# Fitting an antibody Fv to a Micrococcales mRNA interferase

A surface made largely of loops and strands poses a mixed chemical problem. Backbone groups and charged side chains need partners to replace the water they lose on binding, while nonpolar groups nearby need a close fit. Here an antibody Fv meets such a surface on an mRNA interferase from Micrococcales.

Target sequence: MLIARGDVVWVDPGTPRGSAPAVLRPAVVVQEDWLNASDIATVVIVPLTSNLRLGAFPGNVVVPAAATGLEHDSVAVVSQVGPVSRECLEPYPVGRLPPHVMGEISTGIRLVLGV

Starting Fv: VH: EVQLVESGGGLVQPGGSLRLSCAASGFTISAKALNWVRQAPGKGLEWVGEISGKRYDSTTHYAESVKGRFTISRDDSKNSLYLQMNSLKTEDTAVYYCARFLKLSIPDKNADGRGQPWGQGTTVTVSS VL: DIVMTQTPLSLSVTPGQPASISCKSSQSLLDDEGDNLLNWVLQKPGQSPQRLIYEASKRFSGVPDRFSGSGSGTDFTLKISRVEAEDVGVYYCMQILSRPTFGQGTKLEIK

Computed backbone of the complex, before any changes:
């Protein structure tokens, strides 16, 4: 699957049956493109949520629907930045965030990680 | 596009065995939970079993009516799901479907087709 | 397992008239996020099941707006505002909160 930094993708972790269904969640690819082009088995993402109240949390970024290509406005929850297996990504990215939004997300990640 | 295509159905005698296949395209099955569902002639839909994603050790669960006789597996190299059916009974006669069931964490009309694909089905007939 | 009960099991409707199908579950279908994990599918004659409604009330892409779903917890309803000839088939409710289970089906026919 061809992915790039800033892509908005759906992620399926494959949750086991019997506890809850697998939940398909949108996320932003924040991994650098030299890693995206490699054979690395993981992709670093920031999840998106429809809980807009989380936009007030320091470092989080409110992202309009027009920017994500999703139907509704969302919040990038930067404190939840982390890897997923490349195989958990659904094909065909929804869209790609504009550079200024990616800049805000990058700033938020630096804030929450203390770097 | 996301597709599931079943094959391997046929006529078999009681006590026999048959292996069904489900070829997936448009997504990678190794990380995904997948299901088998069947429908006996003139009857409703019945869940047969599931296999979890690879990160959950591909754990399987079965309906009581097939437990001990049916085995679900997958082959990541062929992006395919299998149903091995042993000790077949006449009540196992059905159209067999593979399916993927998901919840979307955010409602989205552009993504809703990803979470609920059904195959076309393959017919198994168990009779003397 | 969660038992799904549909009523009626058979329904005959004059074209252009409304139809309503009830589905009741033996347990609440609300998940931890407050969403009802109840789907509706239609099986037209000679075809595999096709998707209609997810999360009790949300139409899949391409499903006409004359189909609507409602309900919460244990009681759910599928409504067709004006039945058309192409709506003939068997309607199933199903839950995906746990091991998937299905209602018995409701056969819709045109008078």
């Amino acid at each position: 699957m061809l992915i790039a930094r800033g892509d908005v993708v759906w992620v399926d972790p494959g949750t086991p049956r019997g506890s809850a269904p697998a939940v398909l969640r949108p996320a932003v690819v924040v991994q650098e493109d030299w890693l995206n082009a490699s054979d690395i088995a993981t992709v670093v993402i920031v999840p998106l949520t429809s809980n807009l109240r989380l936009g007030a949390f320091p470092g989080n970024v409110v992202v309009p629907a027009a920017a994500t290509g999703l139907e509704h406005d969302s919040v990038a929850v930067v404190s939840q930045v982390g890897p997923v297996s490349r195989e958990c990504l659904e094909p065909y990215p929804v869209g790609r965030l504009p550079p200024h939004v990616m800049g805000e997300i990058s700033t938020g990640i630096r804030l929450v990680l203390g770097v | 596009e996301v597709q599931l295509v079943e094959s391997g159905g046929g006529l078999v005698q009681p006590g026999g065995s048959l292996r069904l296949s489900c070829a997936a395209s448009g997504f990678t099955i190794s990380a995904k939970a997948l299901n088998w569902v069947r429908q006996a002639p003139g009857k409703g839909l019945e869940w047969v079993g599931e296999i979890s994603g690879k990160r959950y050790d591909s754990t399987t669960h079965y309906a009581e009516s097939v437990k001990g006789r049916f085995t679900i597996s997958r082959d990541d190299s062929k992006n395919s799901l299998y149903l091995q059916m042993n000790s077949l009974k006449t009540e196992d006669t059905a159209v067999y479907y593979c399916a993927r069931f998901l919840k979307l964490s955010i409602p989205d009309k552009n993504a809703d087709g990803r979470g609920q694909p059904w195959g076309q089905g393959t017919t198994v007939t168990v009779s003397s | 397992d969660i038992v799904m009960t549909q009523t009626p099991l058979s329904l005959s409707v004059t074209p252009g008239q409304p139809a309503s199908i009830s589905c009741k579950s033996s347990q609440s279908l609300l998940d931890d996020e407050g969403d009802n994990l109840l789907n509706w599918v239609l099986q037209k004659p000679g075809q595999s099941p096709q998707r209609l409604i997810y999360e009790a009330s949300k139409r899949f892409s391409g499903v006409p707006d004359r189909f609507s779903g409602s309900g919460s917890g244990t009681d759910f309803t599928l409504k067709i505002s004006r039945v058309e000839a192409e709506d003939v088939g068997v309607y199933y409710c199903m839950q995906i909160l746990s091991r998937p289970t299905f209602g018995q089906g409701t056969k819709l026919e045109i008078k």

All structures and binding effects are computational predictions, not experimental measurements. Numbering is sequential along each chain and follows no antibody convention. Binder residues are marked VH or VL, and all others belong to the target. Each trial modifies the parent sequence, the best design up to that point.

## Trial 1. VH R114S

VH R114, in CDR-H3, lies against target W10 and L24 and hydrogen-bonds to the backbone of P91 and Y92. Compared with the parent sequence, the serine variant is predicted to bind about equally well. Serine makes no lasting contact, which suggests that the arginine's interactions bring little net benefit. The parent sequence stays.

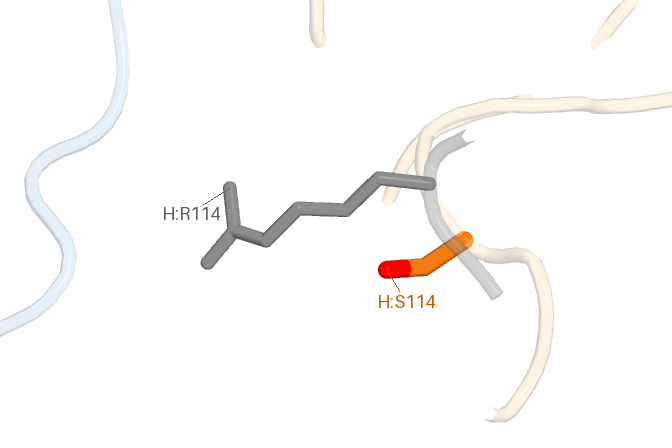
VH R114S, with the old binder overlaid on the new pose, the old side chain gray and the new one orange; target residues, blue in other close-ups, are too distant to appear. The close-ups each come from a single predicted structure, whose polar contacts are dashed; some don't hold up in repeat predictions, and the text doesn't count them.

## Trial 2. VH F101W and VL L37F

VH F101 in CDR-H3 has no stable target contact, and VL L37 in CDR-L1 grazes target P21. Following these replacements, the Fv is predicted to bind more weakly, and neither is kept. No reliable pose emerges. Either larger side chain might crowd the binding loops.

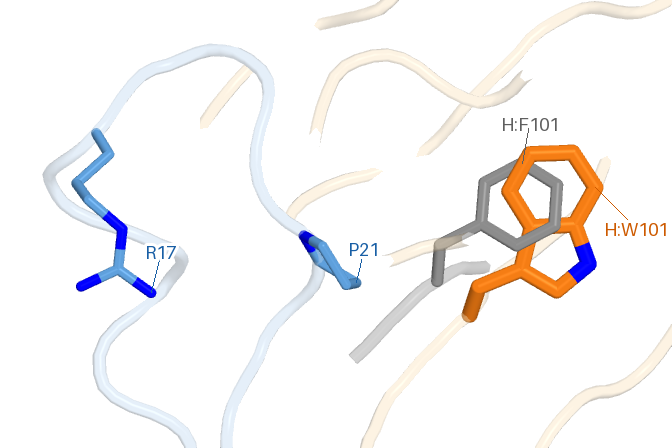
VH F101W with target R17 and P21.

## Trial 3. VH E50W and VH A111L

VH E50 in CDR-H2 just reaches target G18, while VH A111 in CDR-H3 has no consistent partner. With both replaced, the modelled complex seems more loosely bound, so the pair is dropped. The pose is uncertain, and the sparse original contacts do not explain the loss.

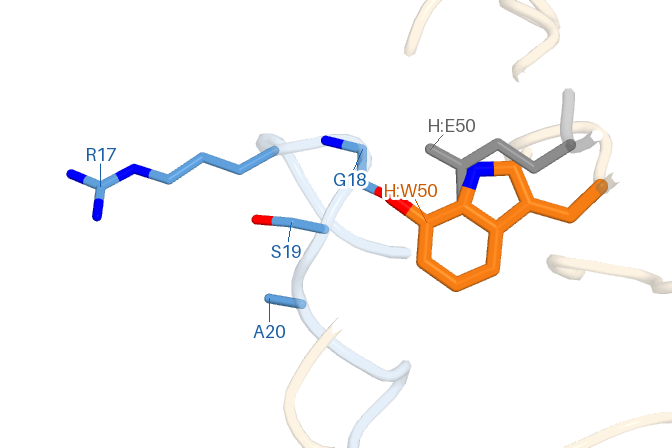
VH E50W with target R17, G18, S19 and A20.

## Trial 4. VL I96E

VL I96 in CDR-L3 brushes target P21. Against the parent sequence, the glutamate variant's predicted binding is far worse, and isoleucine stays. No dependable structure shows why. One possibility is that a charge is costly to bury at this nonpolar position.

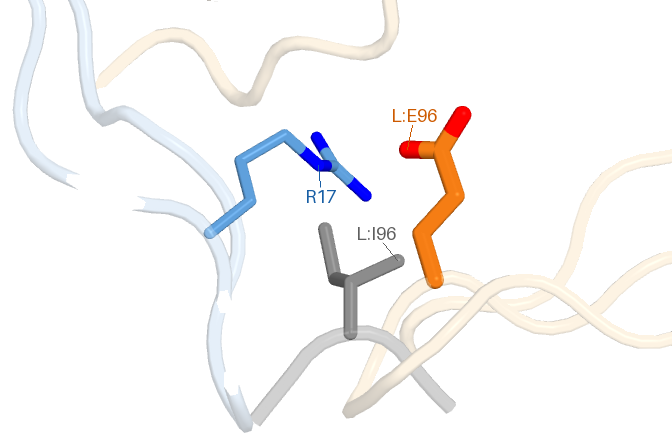
VL I96E with target R17.

## Trial 5. VL R99D

VL R99, also in CDR-L3, makes no persistent target contact. After this charge reversal, the Fv is expected to bind more weakly, and the parent sequence is retained. The variant cannot be placed with confidence, so contacts offer no explanation.

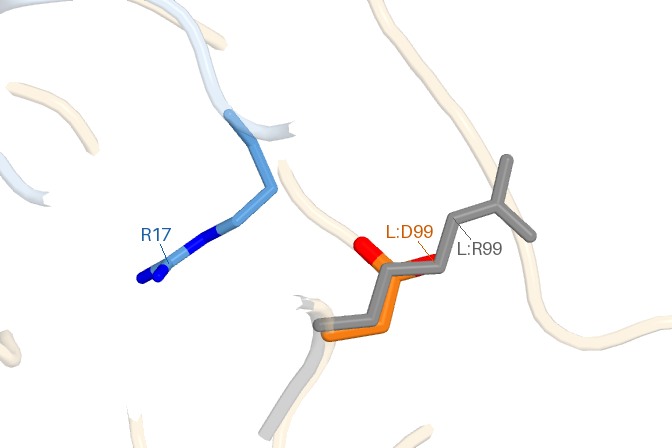
VL R99D with target R17, the variant overlaid on the parent's pose.

## Trial 6. VH K103F and VH P107Q

In CDR-H3, VH K103 pairs its backbone with those of target A22 and L24 and rests against V23. VH P107 lightly touches E71 and H72. With the two replacements, the complex is predicted to be much more loosely bound, and both are discarded. No clear pose results. Phenylalanine may disturb the backbone pairing, or losing proline may loosen the loop.

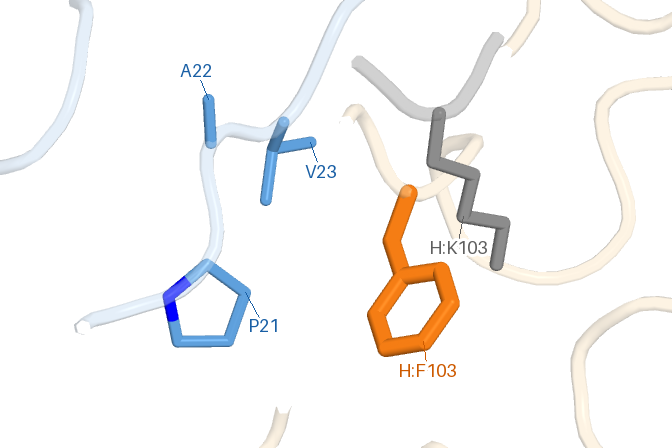
VH K103F with target P21, A22 and V23.

## Trial 7. VH R55I and VH K103F

VH R55 in CDR-H2 grazes target P13, and VH K103 lies along A22 to L24 as before. This variant's predicted binding is far worse than that of the parent sequence, which stays. The pose is again unresolved. Suspicion falls on VH K103F, shared with trial 6, although neither trial isolates it.

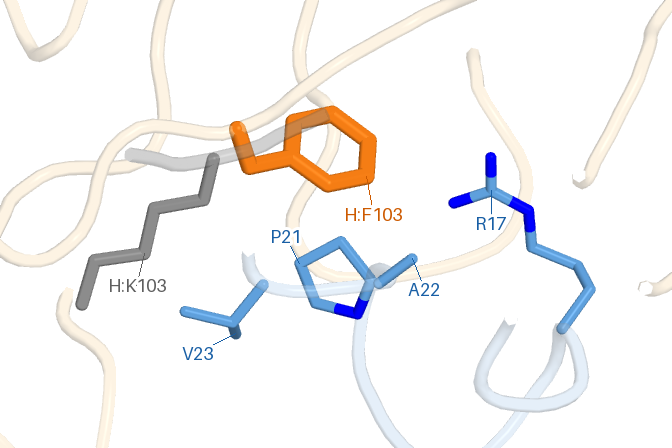
VH K103F with target R17, P21, A22 and V23, the variant overlaid on the parent's pose.

## Trial 8. VH G115Q and VL R99F

Neither VH G115 in CDR-H3 nor VL R99 in CDR-L3 holds a steady contact. Following their replacement, the Fv is predicted to bind more strongly, and both changes enter the parent sequence.

VH Q115 now meets target L24 and E90, while VL F99 rests on S19. Either could help by extending the interface. Since VL R99 is lost here too, the setback in trial 5 may owe more to adding aspartate than to removing arginine.

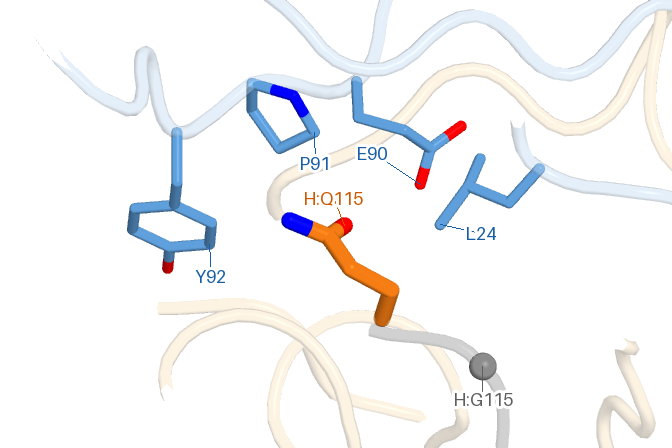
VH G115Q with target L24, E90, P91 and Y92, the old binder overlaid on the new pose.

## Trial 9. VH D108P

VH D108 in CDR-H3 touches target W10 and hydrogen-bonds to the backbone of E71, close to that residue's negative charge. With proline here, the modelled complex seems much more tightly bound, and the replacement is carried forward.

Proline keeps the W10 contact. VH I106 gains contacts with L70 and H72, and VH P107 forms a backbone hydrogen bond with E71. In exchange, VH K109 loses its hydrogen bond to E71, VH K32 its packing against D12, and VH A111 a contact it had in the parent with W10. The likely benefit is relief of repulsion between two carboxylates, perhaps aided by proline stiffening the loop.

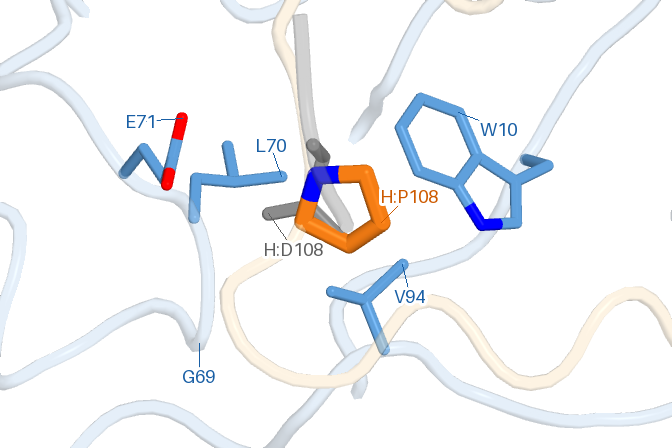
VH D108P with target W10, G69, L70, E71 and V94.

## Trial 10. VH K103W and VH I106R

VH K103 pairs with the target backbone at A22 and L24, while VH I106 sits among P26, T49, S50, L70 and H72. The double variant is predicted to bind far worse than the parent sequence and is set aside. No trustworthy pose is available. Aromatic bulk at VH 103, charge at VH 106, or both may disrupt the seating of CDR-H3.

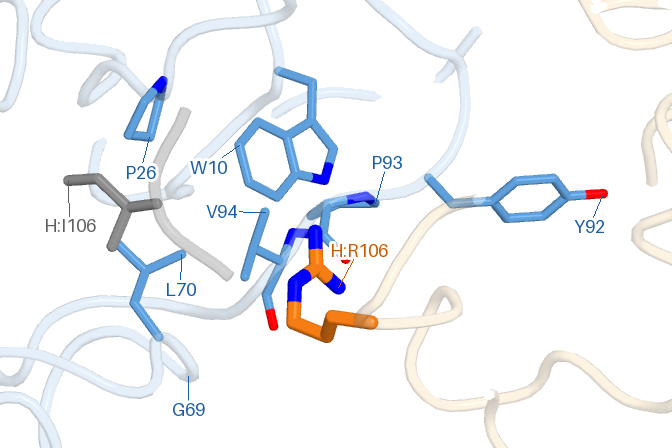
VH I106R with target residues including W10, P26 and L70, the variant overlaid on the parent's pose.

## Trial 11. VH Y56D and VH I106R

VH Y56 in CDR-H2 covers target G14, T15 and P16, hydrogen-bonding to the backbone of G14 and T15. VH I106 occupies the site around P26 and L70. After both replacements, the Fv is expected to bind much more weakly, and neither is kept.

VH D56 still touches T15 and P16 but loses the hydrogen bonds. VH R106 hydrogen-bonds to S74, yet retains only S50 of isoleucine's packing partners. Nearby, VH S105 loses its side-chain bond to L24, VH P107 its packing against E71, and VH K109 its backbone bond to G69. Arginine probably fits this partly nonpolar site poorly, though aspartate may share the blame.

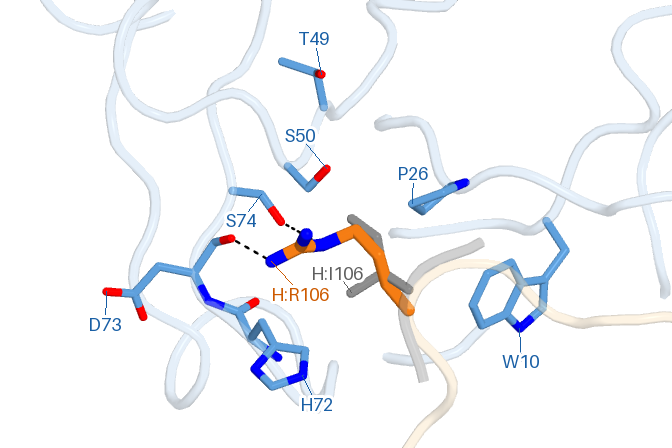
VH I106R with target residues including P26, T49, S50, H72 and S74.

## Trial 12. VH R114E

In the current parent sequence, VH R114 rests against target Y92. With glutamate, the modelled complex seems about as tightly bound, so arginine stays. Glutamate only grazes Y92, and packing between VH V2 and Y92 and between VH K109 and E71 is lost. Together with trial 1, this suggests that charge matters little here.

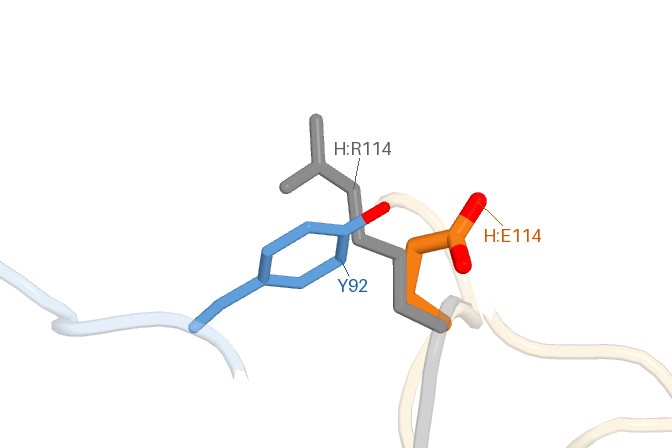
VH R114E with target Y92.

## Trial 13. VH Q115F and VL S98G

VH Q115 contacts target W10, L24 and E90, while VL S98 in CDR-L3 brushes S19. Compared with the parent sequence, this variant has worse predicted binding and is dropped.

VH F115 keeps W10 and L24 but loses E90, VL G98 still brushes S19, and VH I106 loses H72. A polar amide may suit the neighborhood of E90 better than a ring does, or glycine may make CDR-L3 too flexible.

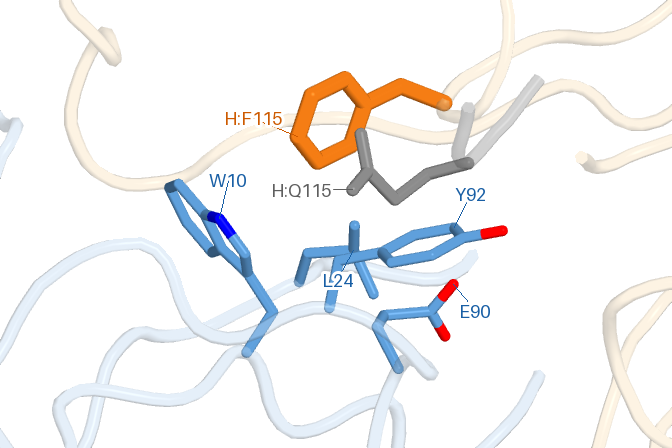
VH Q115F with target W10, L24, E90 and Y92.

## Trial 14. VH S105D and VH K109Y

In CDR-H3, VH S105 hydrogen-bonds to the backbone of target L24 through both its backbone and its hydroxyl, and touches R25. VH K109 lies across A65, G69, L70 and E71, with a backbone bond to G69. Following these replacements, the Fv is predicted to bind much more weakly, and the parent sequence stands.

No reliable pose emerges. Aspartate cannot donate serine's side-chain hydrogen bond, which is a plausible cause, but tyrosine may also fit poorly.

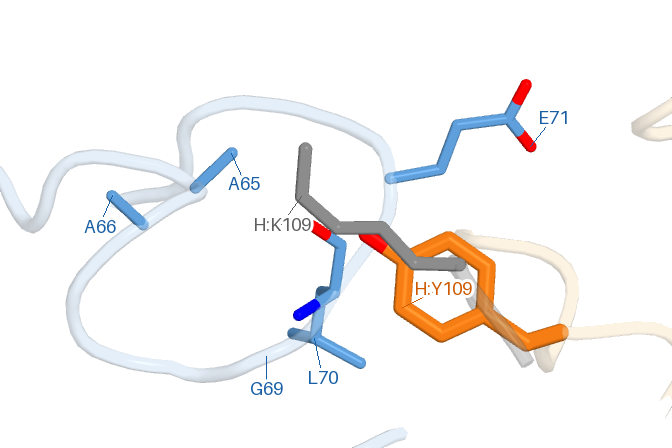
VH K109Y with target A65, A66, G69, L70 and E71.

## Trial 15. VH R55F and VH Y56R

In CDR-H2, VH R55 now hydrogen-bonds to the backbone of target D12. VH Y56 bonds to that of G14 and T15 and also touches P16. With both replaced, the modelled complex seems more tightly bound, and the pair is kept.

VH F55 trades the D12 bond for packing against S85 and C88. VH R56 preserves the hydrogen bonds to G14 and T15 but loses P16, and VH K54 gains a salt bridge with E87. The new packing and charge pairing plausibly explain the gain, though neither replacement can be credited alone.

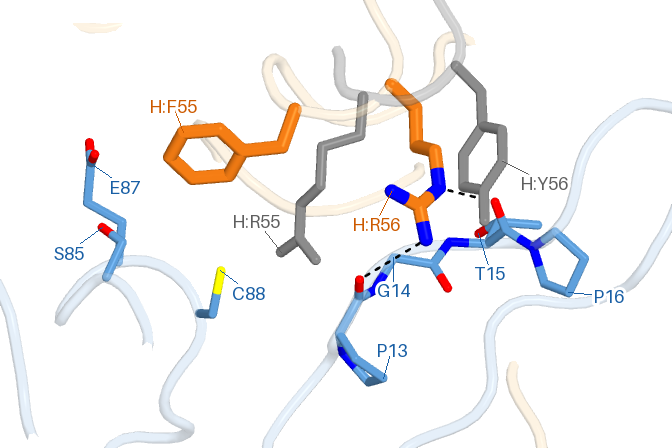
VH R55F and VH Y56R with target P13 to P16, S85, E87 and C88.

## What the target asks of a binder

The best design of the series carries VH R55F, VH Y56R, VH D108P, VH G115Q and VL R99F. Its interface is confidently modelled, and its predicted binding is far better than that of the starting Fv.

Final Fv: VH: EVQLVESGGGLVQPGGSLRLSCAASGFTISAKALNWVRQAPGKGLEWVGEISGKFRDSTTHYAESVKGRFTISRDDSKNSLYLQMNSLKTEDTAVYYCARFLKLSIPPKNADGRQQPWGQGTTVTVSS VL: DIVMTQTPLSLSVTPGQPASISCKSSQSLLDDEGDNLLNWVLQKPGQSPQRLIYEASKRFSGVPDRFSGSGSGTDFTLKISRVEAEDVGVYYCMQILSFPTFGQGTKLEIK

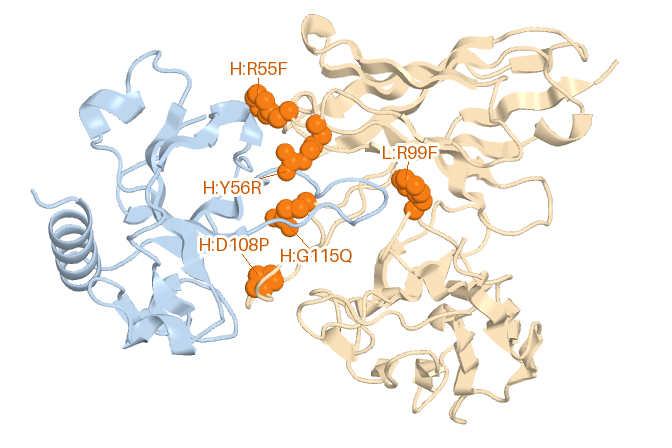
The whole final complex, with the target pale blue, the binder pale orange and side chains that differ from the start as orange spheres.

The predictions favor an interface carried by CDR-H3, whose backbone pairs with target A22, L24, G69 and E71. Leucines at VH 102 and 104 cover the patch around L24, and VH I106 fits beside P26 and L70. Lysines at VH 103 and 109, serine at VH 105 and proline at VH 107 appear worth preserving, although they, like VH I106, are replaced only in pairs. The clearest isolated gain comes from proline in place of aspartate at VH 108, near target E71.

Around this core, the favored design has glutamine at VH 115, aromatic rings at VH 55 and VL 99, and a long hydrogen-bond donor at VH 56. Opposite charges meet where VH K54 faces E87, VH R100 faces E90 and VL E33 faces R25. VH 114 tolerates positive, neutral or negative side chains.

The predictions disfavor acidic residues at VL 96, VL 99 and VH 108. With the lesser certainty of paired replacements, they also argue against aromatic bulk at VH 103, arginine at VH 106, and aspartate in place of the hydrogen-bond donors at VH 56 and VH 105.